Mutating an antibody Fv against a bacterial biotin/lipoyl-binding carrier protein

Target, a bacterial biotin/lipoyl-binding carrier protein: MPEEVKASITGVVFEVLAKPGDRVGAGDPILVLESMKMEIPVEAPRAGIVREVKAKEGETVQEGDTVALLE

Starting Fv, numbered sequentially along each chain: VH: QVQLLQSGAELVRPGASVTLSCKASGYTFTDSSIHWVKQTPVRGLDWIGAFLPKIDLTASNQKVKGRAILTADKSSSTAYMELRSLTSEDSAVYYCTRLDDDGVNLVWGTGTTVTVSS VL: DVLMTQTPLSLPVSLGGQASISCRSSQSSQSKYLANSLEWYLQKPGQSPKLLIYKISNRASGVPDRFSGSGSGTDFTLKISRVETEDLGVYYCFQIFHSLGTFGGGTKLEIK

Predicted structure:
Amino acid sequence: MPEEVKASITGVVFEVLAKPGDRVGAGDPILVLESMKMEIPVEAPRAGIVREVKAKEGETVQEGDTVALLE
Amino acid sequence: QVQLLQSGAELVRPGASVTLSCKASGYTFTDSSIHWVKQTPVRGLDWIGAFLPKIDLTASNQKVKGRAILTADKSSSTAYMELRSLTSEDSAVYYCTRLDDDGVNLVWGTGTTVTVSS
Amino acid sequence: DVLMTQTPLSLPVSLGGQASISCRSSQSSQSKYLANSLEWYLQKPGQSPKLLIYKISNRASGVPDRFSGSGSGTDFTLKISRVETEDLGVYYCFQIFHSLGTFGGGTKLEIK
């Protein structure tokens, strides 16, 4: 049932903004990637409660990787 | 060979708009961000903004927010900057530049001179 | 807002001499996970700027080893040994912080 929040681009996790239990709306940033000198928010695709944040600050993620789960 | 070819010089009146182009070749256009930089003798280089074609993300300097519109046509590998409501302070040489994956500005465009005169 | 203060504004040197250019940032862009993004550019008369140094101290391809960058935190230095006529021009430091780029005010290197 949980919805996967996926990295929109390959990059390094610059900052994790959400934590398990947070209530978010569609478009709210879950974490920020750094790629090509730009800070790129990875946003909640819909409103929900954050179940888990899988990606950690300093980690490199690939485009399409699941970085968080929404309930 | 990576190249950024910019459009030719512009002479425009105050209050008008101008659109500058930056055509990329020699690499996959969506693999890099394009940055725009203004140059005047008084202030030197002044960063305007950036556009990331892969996800259509824009960031821009607050001084030009709302007046500078950064876009691209992926099919032609061309980035655009529209400057609106021009004043004499917008007279400058404008560069586009490409960053590679590690954020290094490896290639600069040829520059476009914009002259705003009454 | 991040400010980049570059000194000196004008730097006369003798051919074969040494030059030192300072750049100070009002805030550090360094994070515990990413290298500092501080760069140095040279713009020769009539040319587009060219990258000299990236990530504080790494020379770009084709840049002679008489160019060296150093620094940490908010204070950075570009040093040029054995200055040649081809080194003349305006030097800029540059940094991106929170997706916003900032150049220093420039240092004009000129022969005495």
């Amino acid at each position: 049932m949980p919805e996967e929040v996926k990295a929109s681009i390959t990059g390094v996790v610059f900052e994790v903004l959400a934590k398990p239990g947070d209530r978010v709306g569609a478009g709210d940033p879950i974490l920020v990637l750094e790629s090509m000198k730009m800070e790129i928010p990875v946003e909640a695709p819909r409103a929900g409660i954050v179940r888990e944040v899988k990606a950690k600050e300093g980690e490199t993620v690939q485009e399409g990787d699941t970085v968080a789960l929404l309930e | 060979q990576v190249q950024l070819l910019q459009s030719g010089a512009e002479l425009v009146r105050p209050g008008a708009s101008v659109t500058l182009s930056c055509k990329a070749s020699g690499y996959t256009f969506t693999d890099s961000s394009i940055h725009w930089v203004k140059q005047t003798p008084v202030r030197g280089l002044d960063w305007i903004g950036a556009f990331l074609p892969k996800i259509d993300l824009t960031a821009s300097n607050q001084k030009v927010k709302g007046r500078a519109i950064l876009t691209a046509d992926k099919s032609s590998s061309t980035a655009y900057m529209e400057l609106r409501s021009l004043t004499s302070e917008d007279s400058a040489v404008y560069y586009c530049t490409r960053l590679d994956d590690d954020g290094v500005n490896l290639v600069w465009g040829t520059g476009t001179t914009v002259t705003v005169s009454s | 807002d991040v400010l980049m203060t570059q000194t000196p504004l004008s730097l006369p040197v003798s051919l074969g001499g040494q030059a030192s250019i300072s750049c100070r940032s009002s805030q550090s862009s360094q994070s515990k996970y990413l290298a500092n993004s501080l760069e140095w550019y040279l713009q020769k008369p009539g040319q587009s700027p060219k990258l000299l140094i990236y990530k504080i101290s790494n020379r770009a391809s084709g840049v002679p080893d008489r160019f060296s960058g150093s620094g940490s935190g908010t204070d950075f230095t570009l040093k040029i040994s054995r200055v040649e006529t081809e080194d003349l021009g305006v030097y800029y430091c540059f940094q991106i912080f929170h997706s916003l780029g900032t150049f220093g005010g420039g240092t004009k290197l000129e022969i005495k």

All structures and binding effects here are computed estimates, which only experiments could confirm.

Trial 1. VH K54R/VL S99R is predicted to bind worse than the starting template. VH Arg54 preserves the lysine's contact with target Ile9 and salt bridge to target Glu63. VL Arg99 adds a salt bridge to target Glu39, but VL His98 loses a hydrogen bond to that residue. The arginine may be displacing a useful partner, though neither mutation is tested alone.

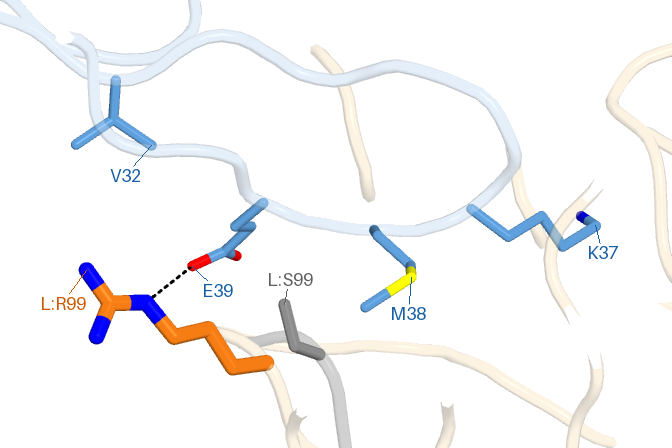
VL S99R, with the old side chain gray, the new one orange, and target Val32, Lys37, Met38 and Glu39 blue. The close-ups each come from a single predicted structure, whose polar contacts are dashed; the discussion ignores those that don't recur across predictions.

Trial 2. VL S99N is predicted to bind better and becomes the template. Like serine, asparagine hydrogen-bonds to the backbone of target Glu39, but it also rests against target Met38 and Glu39. VL Leu34 now reaches that glutamate too. The slightly longer amide probably fills space while preserving the polar contact.

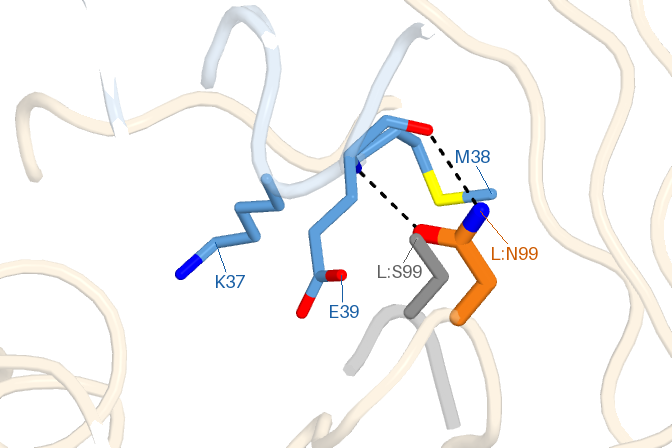
VL S99N beside target Lys37, Met38 and Glu39.

Trial 3. With VL N99Y, the Fv is predicted to bind far worse, so VL Asn99 stays. The mutant has no reliably modelled pose from which to read contacts. A plausible inference is that the ring is too bulky to fit where asparagine meets the backbone of target Glu39.

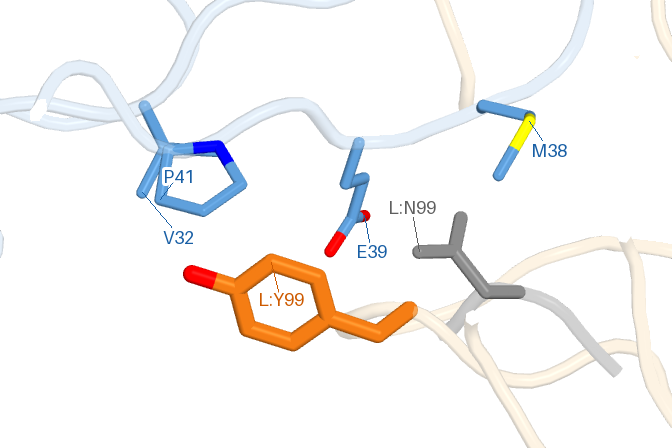
VL N99Y with target Val32, Met38, Glu39 and Pro41.

Trial 4. VH D31S leaves predicted binding about the same and is not kept. Either side chain only grazes target Met36, suggesting that the charge here matters little. VH Asp101 loses a hydrogen bond to the backbone of target Lys37 without evident cost.

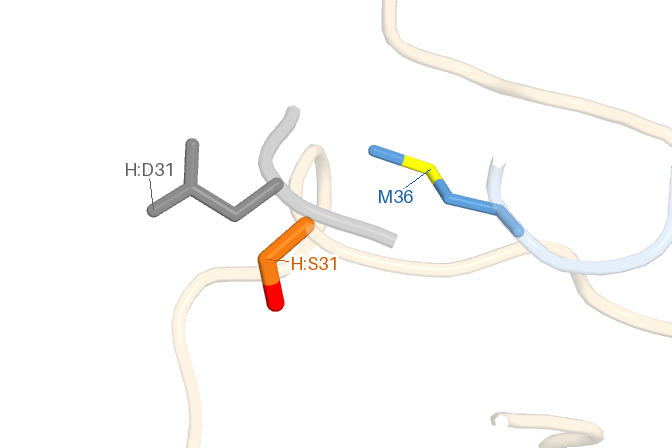
VH D31S near target Met36.

Trial 5. VH D100S/VL N99S is predicted to bind worse, and the template stands. VH position 100 remains at the fringe of target Lys37. VL Ser99 keeps the hydrogen bond to the target backbone but gives up asparagine's close fit against target Met38 and Glu39. Since this reverses trial 2, it probably accounts for at least part of the decline.

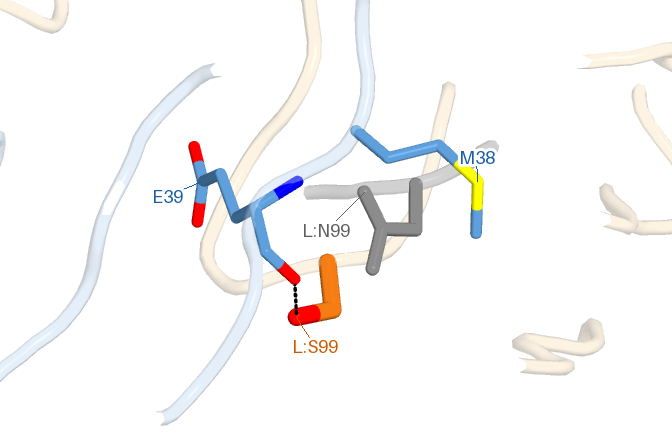
VL N99S beside target Met38 and Glu39.

Trial 6. VL Y33W is predicted to bind about as well as the template and is set aside. Tyrosine touches target Val12 and Gly58, hydrogen-bonding to the latter's backbone, whereas tryptophan lies against target Phe14 and Glu39. VL Ser31 and Leu34 lose contact with target Phe14, so the larger ring seems to trade interactions without a net gain.

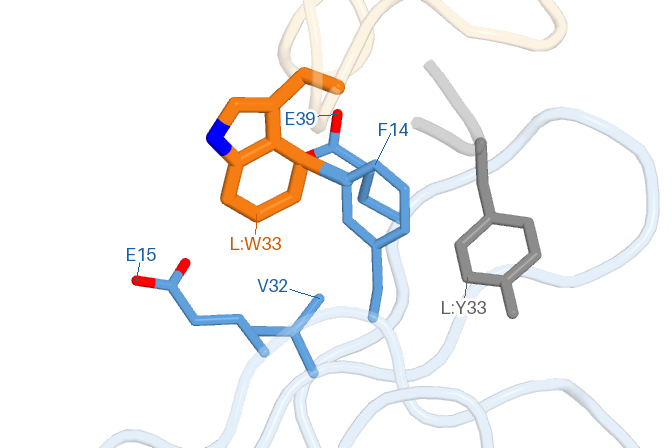
VL Y33W, the old binder overlaid on the new pose, with target Phe14, Glu15, Val32 and Glu39.

Trial 7. Predicted binding is essentially unchanged by VH T30I, and threonine stays. Both residues merely brush target Met36. Extra hydrophobic surface presumably offers little when the side chain is too peripheral to bury it.

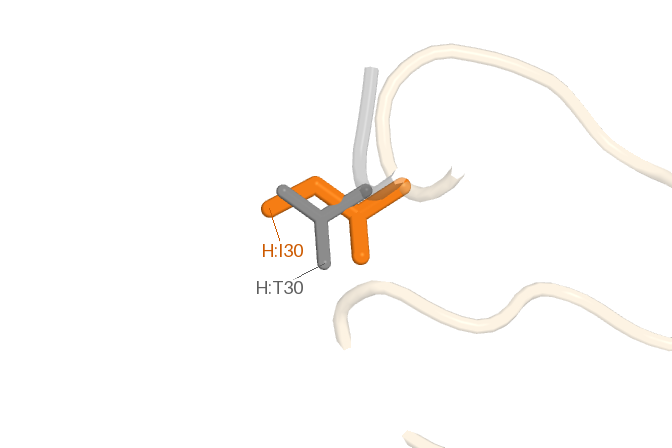
VH T30I, with no target residue near enough to draw.

Trial 8. VH G103L/VL L100V is predicted to bind better, and both mutations enter the template. Where glycine had no stable contact, VH Leu103 meets target Met36, as VH Leu99 now does. The VH Val104 backbone gains a hydrogen bond to target Lys37, while VH Ser33 and Asp101 lose theirs to the target backbone. VH Asp101 also no longer sits close to the like-charged target Glu34. Burying methionine and easing repulsion could explain the gain. VL position 100 makes no lasting target contact in either form, but an indirect contribution cannot be excluded.

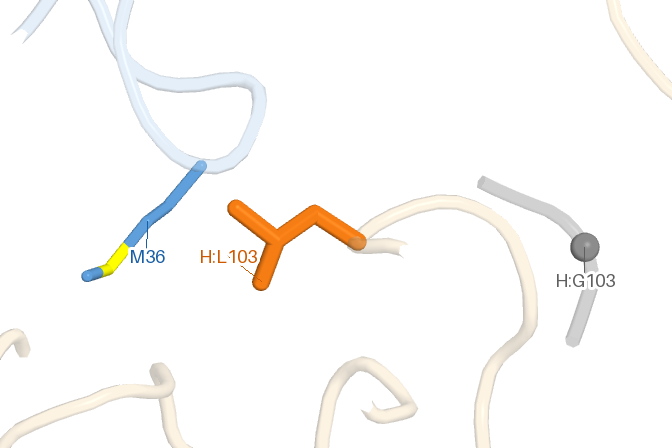
VH G103L, the old binder overlaid on the new pose, with target Met36.

Trial 9. VH S33K is predicted to bind worse and is dropped. Serine hardly reaches target Met36, while lysine hydrogen-bonds to its backbone and touches target Met38. VH Leu57 gains contacts, but VH Ala50, Leu52 and Leu99 lose theirs with target Met38, Ile40 and Lys37, respectively. A long, charged side chain may unsettle this largely nonpolar patch.

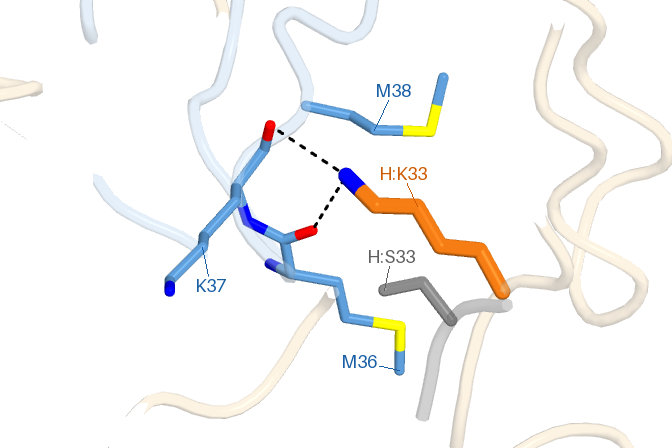
VH S33K with target Met36, Lys37 and Met38.

Trial 10. With VH L57F, the Fv is predicted to bind better, giving a new template. Leucine only skims target Glu39 and Ile40, whereas phenylalanine settles against target Met38 and Ile40. Its broad ring likely covers these hydrophobic side chains more fully. Elsewhere, VL Ile96 gains contact with target Met38 as VH Leu52 loses it, and VL Lys32 hydrogen-bonds to the backbone of target Phe14 as VL Ser31 and Leu34 leave that residue.

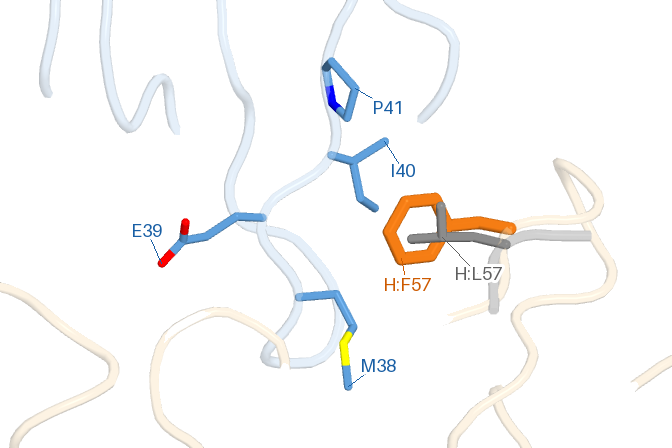
VH L57F with target Met38, Glu39, Ile40 and Pro41.

Trial 11. VH S33L makes no clear difference to predicted binding, so serine remains. Leucine improves on serine's marginal contact by reaching target Met36 and Met38, but VH Lys54 and Ile55 part from target Ile9, and VH Ile55 also from target Ile40. A nonpolar residue seems better tolerated here than lysine, with gains and losses roughly cancelling.

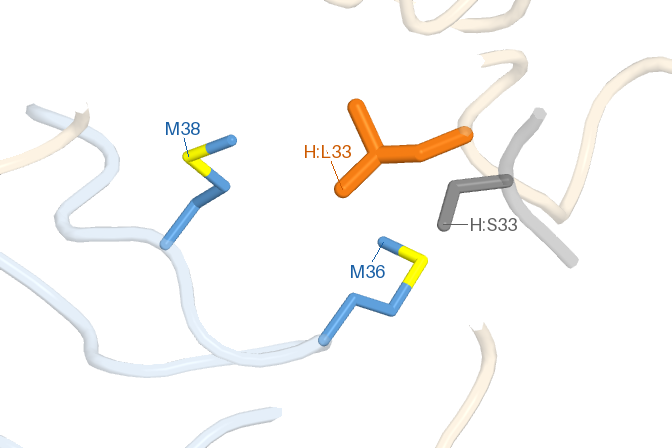
VH S33L beside target Met36 and Met38.

Trial 12. VL N99G is predicted to bind far worse and is discarded. Glycine scarcely contacts target Glu39, losing both the hydrogen bond to its backbone and the fit against target Met38. It may also loosen the loop. Together with the serine and tyrosine results, this suggests a site suited to a medium-sized polar side chain.

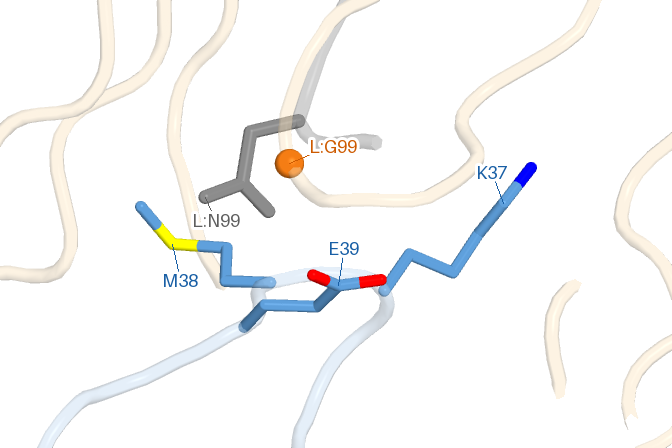
VL N99G with target Lys37, Met38 and Glu39.

Trial 13. The pair VH I55Y/VL V100L is predicted to bind far worse, leaving the template as it is. VH Ile55 nestles among target Ser8, Ile9 and Ile40, but tyrosine retains only Ile9. Neighbouring VH Lys54 loses target Ile9 and its salt bridge to target Glu63. The ring may fit poorly where a compact, branched residue sat. The VL reversion makes no steady target contact, but it undoes part of trial 8 and could share responsibility.

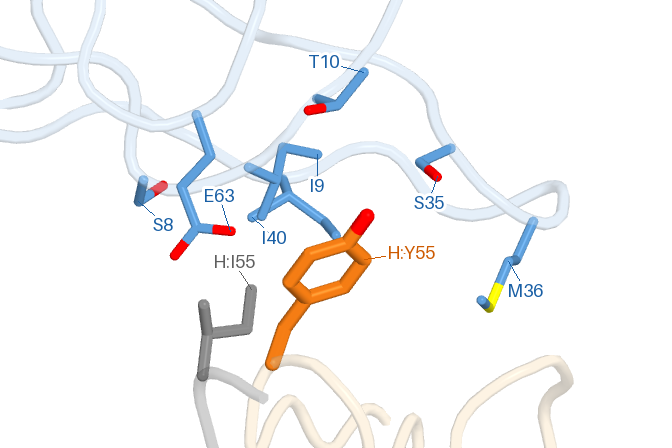
VH I55Y among target residues including Ser8, Ile9, Ile40 and Glu63.

Trial 14. VL K32S/E39T is predicted to bind worse, and neither mutation is retained. VL Lys32 lies along target Phe14 and hydrogen-bonds to its backbone, while VL Glu39 forms a salt bridge with target Lys37. Neither shorter replacement holds a target contact, and VH Leu99 and VL Ile96 also lose target Lys37. Lost reach and charge pairing are plausible causes, but the two mutations' effects cannot be separated.

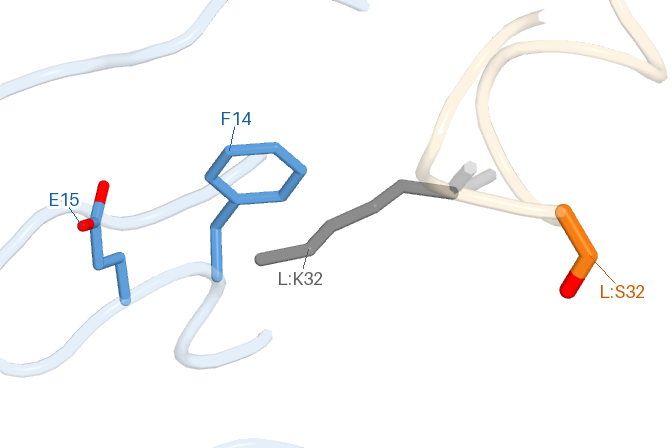
VL K32S near target Phe14 and Glu15.

Trial 15. With VL I96R/H98Y, the Fv is predicted to bind far worse, and the template is unchanged. VL Ile96 sits against target Lys37 and Met38, whereas arginine makes only glancing contacts and brings a positive charge near that lysine. VL Tyr98 touches target Phe14 in place of histidine's hydrogen bond to target Glu39. Either change, or both, could drive the loss.

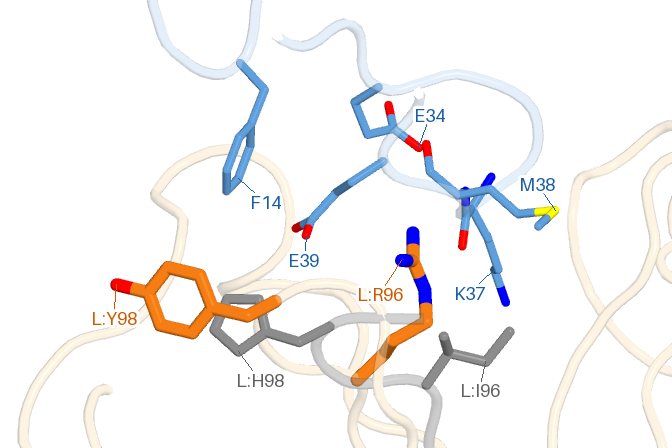
VL I96R/H98Y with target Phe14, Glu34, Lys37, Met38 and Glu39.

The best design is the template from trial 10, which carries VH L57F/G103L and VL S99N/L100V. It is predicted to bind far better than the starting Fv, with a confidently modelled interface.

Final Fv: VH: QVQLLQSGAELVRPGASVTLSCKASGYTFTDSSIHWVKQTPVRGLDWIGAFLPKIDFTASNQKVKGRAILTADKSSSTAYMELRSLTSEDSAVYYCTRLDDDLVNLVWGTGTTVTVSS VL: DVLMTQTPLSLPVSLGGQASISCRSSQSSQSKYLANSLEWYLQKPGQSPKLLIYKISNRASGVPDRFSGSGSGTDFTLKISRVETEDLGVYYCFQIFHNVGTFGGGTKLEIK

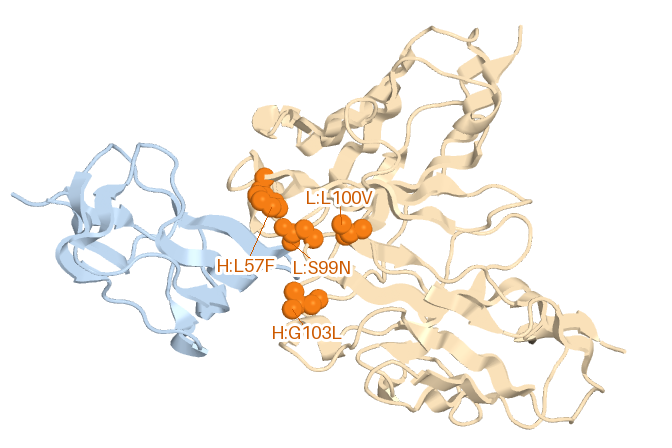
The final complex, with the target pale blue, the binder pale orange and side chains that differ from the start as orange spheres.

The predictions favor a binder that surrounds target Met36 through Ile40 with hydrophobic side chains while satisfying the polar groups there. In the final model, aromatic VH Phe57 covers target Met38 and Ile40, and branched VH Ile55 spans target Ile9 and Ile40. VH Leu52 and Leu99 meet target Met36, and VL Ile96 meets target Lys37 and Met38. VH Leu103, favored together with VL Val100, now contributes a backbone hydrogen bond to target Lys37.

Among polar positions, the clearest preference is for VL Asn99, which combines a close fit with a hydrogen bond to the backbone of target Glu39. Paired mutations give less direct support for keeping VL His98 at target Glu39, VL Lys32 at target Phe14, acidic VL Glu39 opposite target Lys37, and basic VH Lys54 opposite target Glu63.

The predictions argue against glycine or tyrosine at VL 99, lysine at VH 33, and the tested pairs that put tyrosine at VH 55 or arginine at VL 96 or 99. The mutations at peripheral VH 30 and 31 offer no computed benefit, and added bulk appears to help only where the new contacts outweigh those it displaces.